Sixteen substitution trials would be a count, so here is simply a minibinder for a WGR domain

The target is a WGR domain-containing protein from Rhodospirillales.

Target sequence: METQWIVLQAINGELNVYRSWRCELGRDLFGVLVVSVTFGRVARTGRTLRHAMPDEAAAARFVRHALARRAGAKKRCGASYRVVERSGFDDLPELLAA

Starting binder sequence: MEKKELLKKLAKIALKILKAAAKEKGLDYKYWEKQIRKAYKTGSLADLLYAIEKIIQSNFSEADQATVLEKAKEQFRDYLEEFRKANSSQ

Modelled complex:
């Protein structure tokens, strides 16, 4: 049970866009598979939302969908998300180019 | 068992653990009661389990934490298996 995480940032100083987004997948102390999403302004604590997943397929679908939403960020806020740190999620490289 | 009824039972167990832990020193009872109720209100199993984990970690020695955690896991095991079965076939 290896914890996986990915950190994205979308930065455009001209538009005052400094967004941070982190997704972590791992098992809690009860053995429950949890996706934790932390987001907010870069260098701030941010907000964490936790989602219990019934299995790994559900977790992969959730993470893929969340990454796909980040790929549309330039149209919405004027900055593209870029990967700044990653451990795991090796089967999602195409979505990381956004 | 319905997901809402499952979360209600887990929240009741979480509040019992909180009440038992509150007889120990240093626990912020009002803060953790609020976190448990918020997790139930939002339907978040993950936040309920997170709150229980932190309550246990805050109030017991490392050896006692293991004992309390195993007891909590046993109380939750049937409920967590039922949650997995109800949600995993899709």
């Amino acid at each position: 049970m290896e914890t996986q995480w990915i950190v994205l940032q979308a930065i455009n100083g001209e538009l005052n866009v400094y967004r941070s987004w982190r997704c972590e997948l791992g098992r809690d102390l009860f053995g429950v598979l949890v996706v934790s999403v932390t987001f907010g302004r870069v260098a701030r604590t941010g907000r964490t939302l936790r989602h219990a997943m019934p299995d790994e397929a559900a977790a992969a679908r959730f993470v893929r969908h969340a990454l796909a939403r980040r790929a549309g960020a330039k149209k919405r806020c004027g900055a593209s998300y870029r990967v700044v740190e990653r451990s795991g999620f090796d089967d999602l490289p195409e979505l990381l180019a956004a | 068992m319905e997901k809402k009824e499952l979360l209600k039972k887990l929240a009741k167990i979480a509040l019992k653990i909180l009440k038992a832990a509150a007889k120990e020193k240093g626990l912020d009872y009002k803060y953790w009661e609020k976190q448990i109720r918020k997790a139930y209100k939002t339907g978040s199993l993950a936040d309920l389990l997170y709150a229980i984990e932190k309550i246990i970690q805050s109030n017991f020695s490392e050896a006692d934490q293991a004992t309390v955690l195993e007891k909590a896991k046993e109380q939750f095991r049937d409920y967590l298996e039922e949650f997995r079965k109800a949600n995993s076939s899709q």

All structures and effects on binding described here were predicted by computer, and none was measured.

The first mutant carried R84I, in the binder's fourth helix, where Arg84 rested against the target's Pro54. The variant was predicted to be about as able to bind as the starting design, which stayed the lead. Ile84 only grazed the target's Val32 and Pro54, and the binder's Phe83 and Asn87 lost contacts, apparently at little cost.

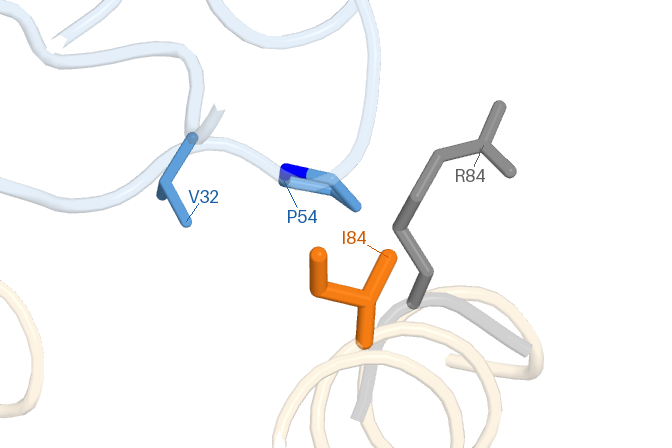
R84I near the target's Val32 and Pro54, with the old side chain in gray, the new one in orange and target residues in blue. These views use one predicted model apiece and draw its polar contacts as dashes; the text counts only contacts that most of the models share.

Q57L changed a glutamine in the third helix that just brushed the target's Leu29. With it in place, the binder outperformed the starting design in the prediction and became the current lead. Leu57 settled against Leu29, and the binder's Ser44 gained a hydrogen bond to the backbone of the target's Arg50. A nonpolar side chain probably covered the target's loop leucine better than a polar amide could.

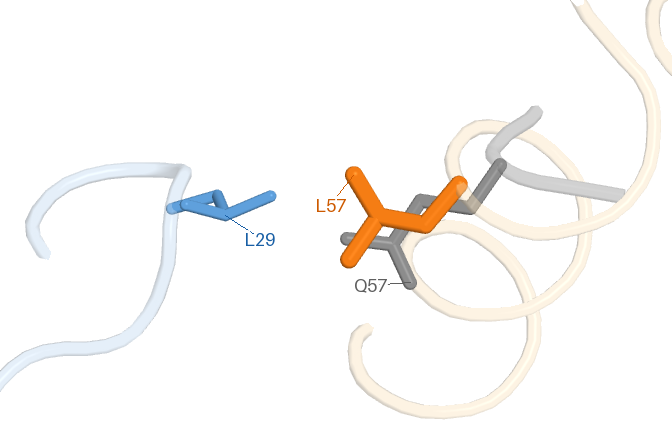
Q57L beside the target's Leu29.

The next mutant paired D47L with S88L. Asp47, in the third helix, formed a salt bridge with the target's Arg50, while Ser88, in the binder's tail, skimmed the target's Pro54 and Asp55. In silico, affinity fell far below that of the current lead. No reliable bound arrangement emerged. Removing a charge opposite an arginine may have hurt, but the two substitutions could not be judged separately.

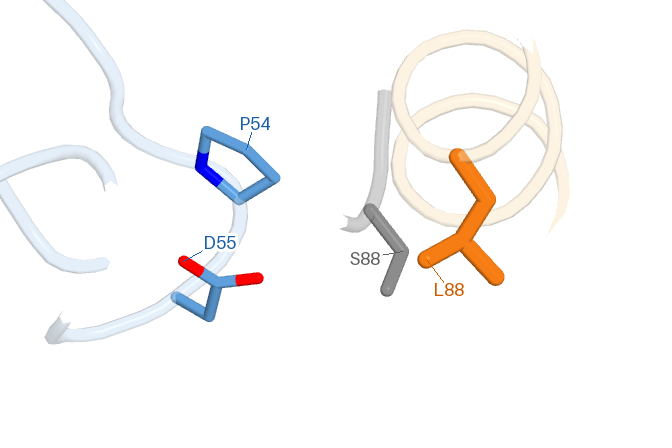
S88L with the target's Pro54 and Asp55.

L49F and E53A came together in the third helix. Leu49 lay against the target's Phe30 and Val32, and Glu53 touched its Leu29 while sitting near the like-charged Asp28. Put simply, the pair was predicted to make the binder stick less tightly. Phe49 kept the same partners, but Ala53 hardly reached the target, and the binder's Leu45 and Leu80 lost contacts. The larger ring may have nudged the helices away, or alanine may have left Leu29 too exposed.

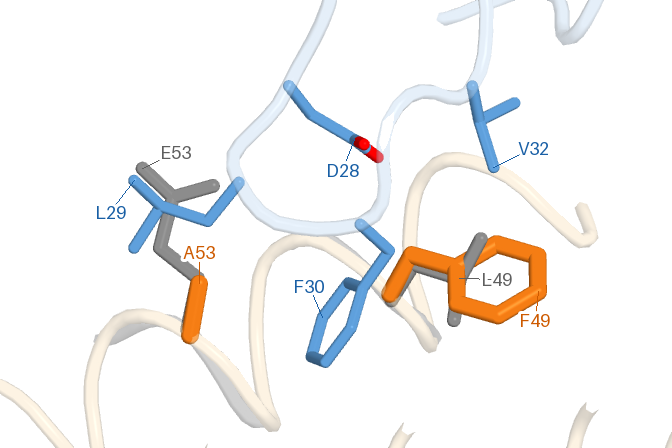
L49F and E53A with the target's Asp28, Leu29, Phe30 and Val32.

Y50P replaced the third-helix tyrosine that leaned on the target's Arg50. Here the substitution sharply lowered predicted binding, and the binder could not be placed with confidence. Proline lacks the backbone NH that a helix needs for hydrogen bonding, so it likely distorted the helix as well as removing the ring.

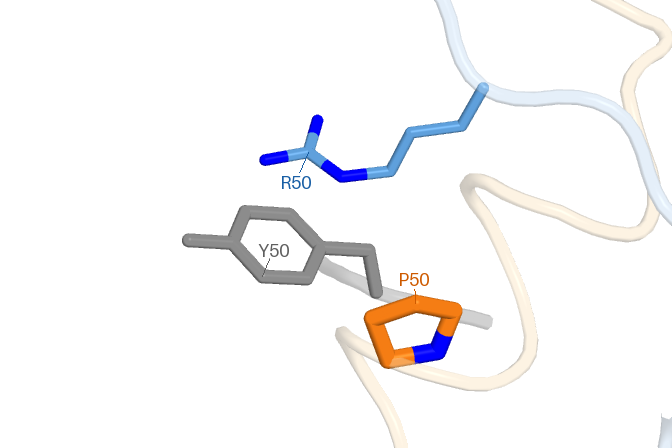
Y50P next to the target's Arg50.

L80F enlarged a fourth-helix leucine that sat on the target's Val32. Computed affinity worsened. Phe80 found no consistent partner on the target, and the binder's Phe83 lost its contact with the target's Met53. The rigid ring presumably did not fit where leucine had.

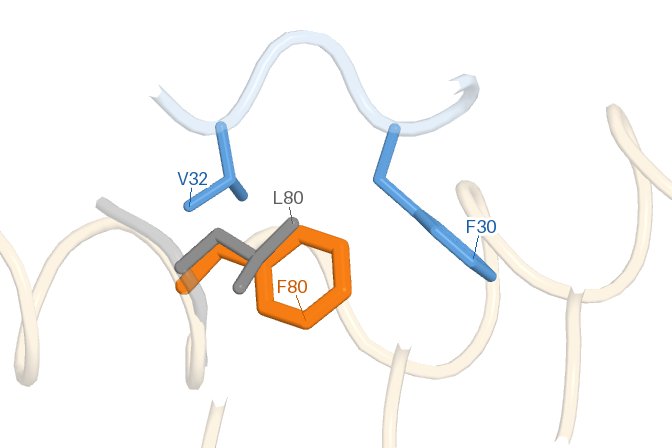
L80F near the target's Phe30 and Val32.

F76E changed the fourth-helix phenylalanine that met the target's Phe30. The variant was expected to be much less able to bind. Glu76 still reached Phe30, though the binder's Ala46 came away from the target's Val34. Burying a carboxylate costs it its surrounding water, and a nonpolar ring likely offered little in return.

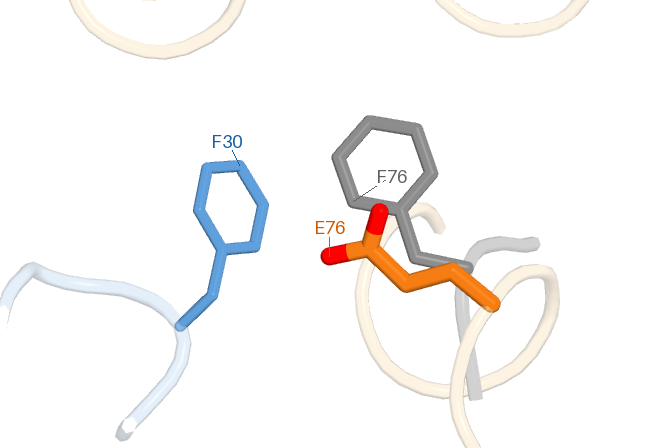
F76E beside the target's Phe30.

Another mutant combined E53P and R84N. Glu53 lay on the target's Leu29, close to Asp28, and Arg84 made only glancing contact with the target's Gly31 and Pro54 in the current lead. With both in place, the modelled binder badly underperformed that lead. Its position on the target became uncertain. A proline within the third helix was the natural suspect, though Asn84 may have contributed.

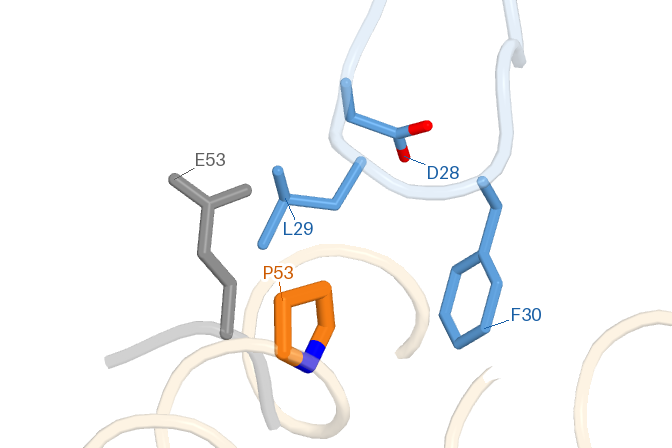
E53P with the target's Asp28, Leu29 and Phe30.

A46T and E53K both fell in the third helix. Ala46 nestled among the target's Val34, Arg50, His51 and Ala52, while Glu53 bordered its Leu29 and Asp28. In silico, affinity declined steeply, leaving no trustworthy model of the complex. Lysine might have been expected to suit the nearby aspartate, so branched threonine crowding a tight site seemed the likelier cause, but neither was tested alone.

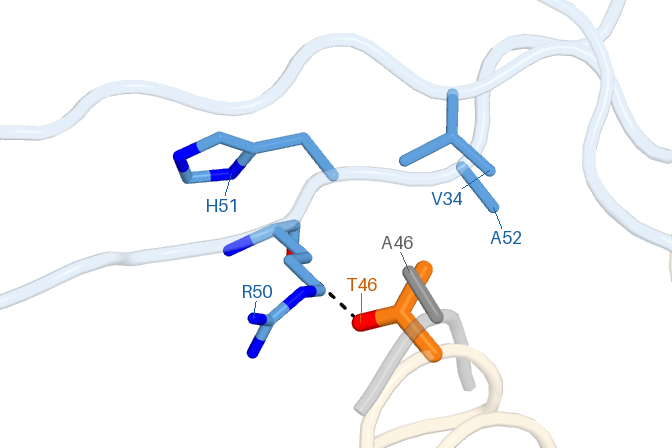
A46T among the target's Val34, Arg50, His51 and Ala52.

L49I swapped the leucine on the target's Phe30 and Val32 for its isomer. The prediction, put simply, was a far looser grip. No convincing docked structure remained to explain it. Isoleucine branches closer to the backbone, and together with the mutant containing L49F, the result suggested a site sensitive to shape.

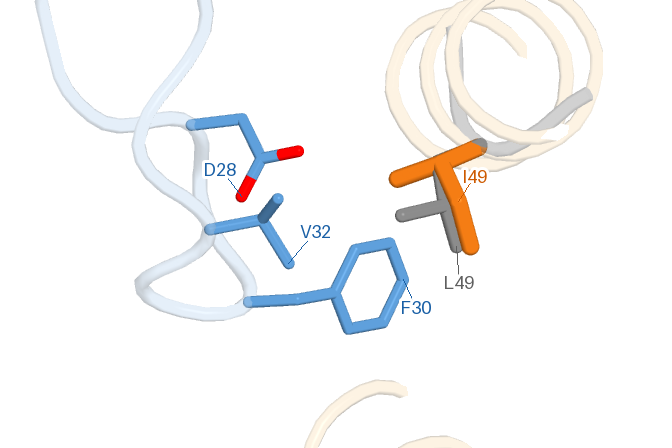
L49I with the target's Asp28, Phe30 and Val32.

A72L lengthened a fourth-helix alanine that scarcely reached the target's Phe30. Here the substitution greatly raised predicted binding, and the mutant became the current lead. Leu72 pressed against Phe30, probably filling a gap beside the ring. Elsewhere, the binder's Tyr50 gained a hydrogen bond to the target's Arg50, and its Glu53 no longer sat close to the target's Asp28. The Asp47 salt bridge disappeared, suggesting it was not essential.

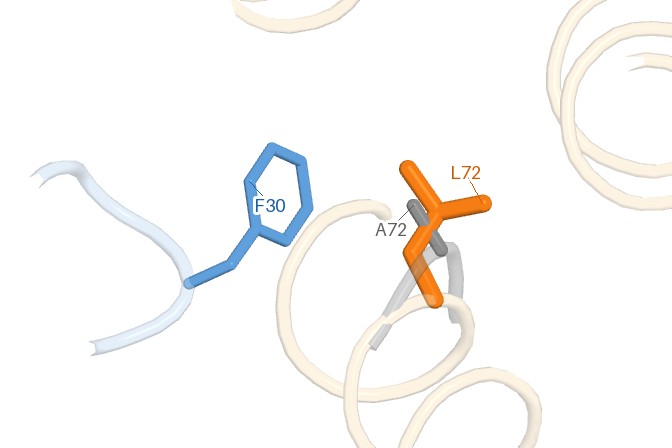
A72L beside the target's Phe30.

R84I was then tried on this new background, where Arg84 rested on the target's Pro54. Computed affinity worsened. Ile84 made contact with both Val32 and Pro54, but the binder's Phe83 slipped off the target's Met53. The contacts did not clearly explain why a once neutral substitution now carried a cost.

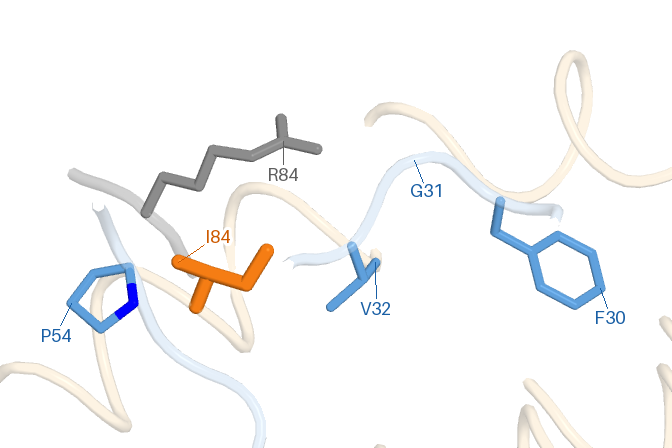
R84I with the target's Phe30, Gly31, Val32 and Pro54.

S44N arrived together with F83W. Ser44, in the loop before the third helix, now only brushed the target's Arg50, and Phe83, in the fourth helix, covered its Ala52, Met53 and Pro54. The variant was predicted to be better able to bind and took over as the current lead. Asn44 hydrogen-bonded to the Arg50 backbone, while Trp83 kept the phenylalanine's partners. The amide's longer reach, the broader ring or both could have been responsible.

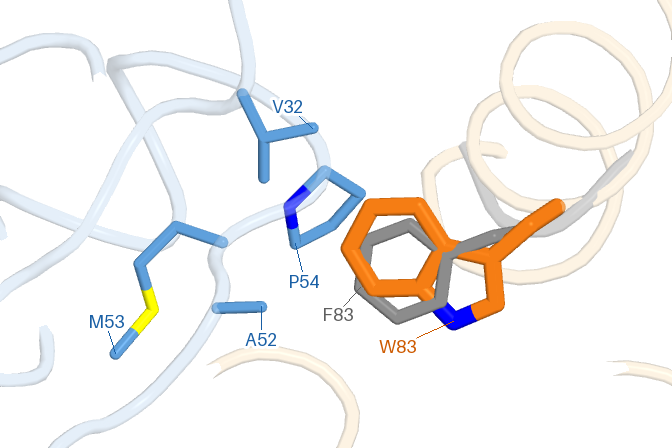
F83W with the target's Val32, Ala52, Met53 and Pro54.

L69W replaced a fourth-helix leucine that touched the target's Leu29 and Phe30. With tryptophan in place, the binder underperformed the current lead in the prediction. Trp69 stayed on Leu29 and hydrogen-bonded to its backbone, but both it and the binder's Lys73 lost touch with Phe30. The new bond apparently did not repay the thinner cover around that ring.

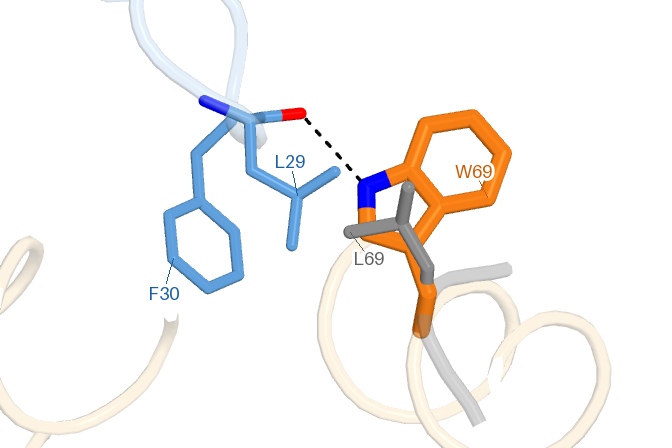
L69W near the target's Leu29 and Phe30.

N87A and S88L altered the binder's C-terminal end, where Asn87 lay on the target's Pro54 and Ser88 grazed Pro54 and Asp55. In silico, affinity was on par with the current lead, which was kept. Ala87 held on to Pro54, and Leu88 met both target residues. The binder's Trp83 also reached the target's Val32, while its Glu53 gained a hydrogen bond to the target's Leu29 backbone but came near Asp28 again. Leu88 being tolerated here hinted that D47L caused the earlier loss, although the backgrounds differed.

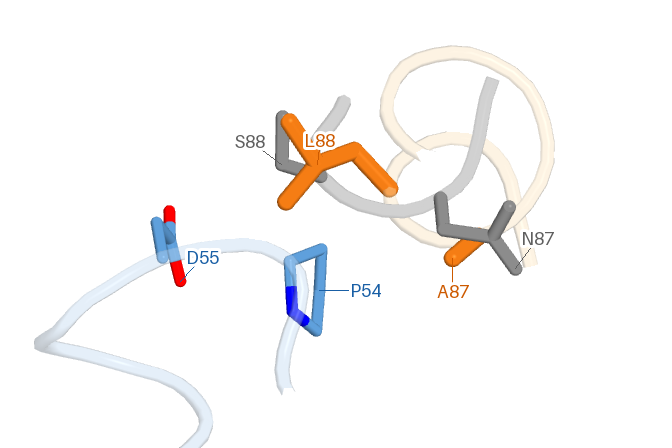
N87A and S88L with the target's Pro54 and Asp55.

E53Y put an aromatic ring in place of the glutamate lying on the target's Leu29. In short, the binder was predicted to stick less tightly. Tyr53 touched Leu29, but the binder's Leu57 lost that contact and its Lys73 left the target's Phe30. The bulky ring may have displaced useful neighbors.

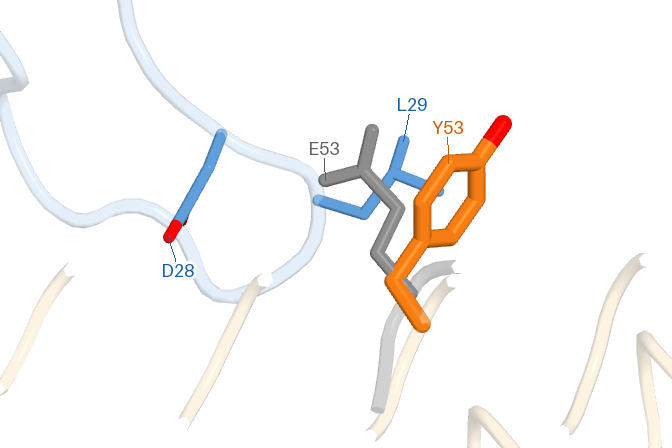
E53Y with the target's Asp28 and Leu29.

The best design overall carried S44N, Q57L, A72L and F83W. It was predicted to bind far better than the starting design, with a confidently modelled interface.

Final binder sequence: MEKKELLKKLAKIALKILKAAAKEKGLDYKYWEKQIRKAYKTGNLADLLYAIEKIILSNFSEADQATVLEKLKEQFRDYLEEWRKANSSQ

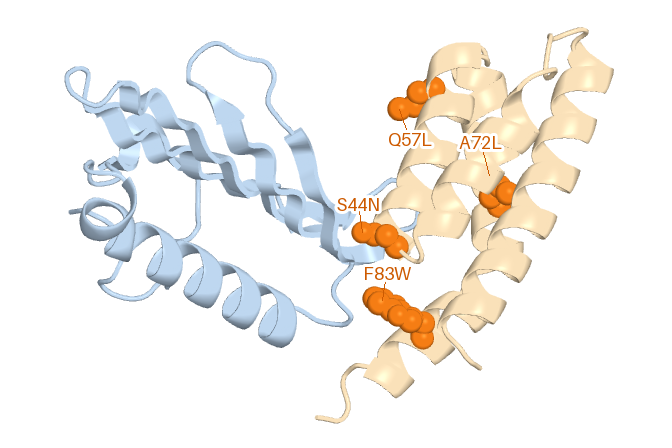
The final complex, with the target in pale blue, the binder in pale orange and side chains that differ from the start as orange spheres.

For this target, the predictions favored close nonpolar cover of its Leu29 and Phe30 loop. The binder supplied this with leucines at 49, 57, 69 and 72 and phenylalanine at 76, supported by Ile52, Glu53 and Lys73. Along the target's strands, they favored keeping a small residue at binder position 46, tyrosine at 50 against the target's Arg50, and leucine at 80 on its Val32. Asn44 at the Arg50 backbone and Trp83 over the target's Ala52 to Pro54 were favored as a pair. Arginine was the safer choice at binder position 84, while 87 and 88 seemed forgiving.

The predictions argued against proline in the third helix, a charge at binder position 76, isoleucine at 49, and larger rings at 53, 69 and 80. Mutants containing Thr46 or Leu47 also fared poorly, though neither substitution was isolated. Added bulk looked most useful where a side chain fell just short of a nonpolar target residue, and usually costly where the fit was already snug.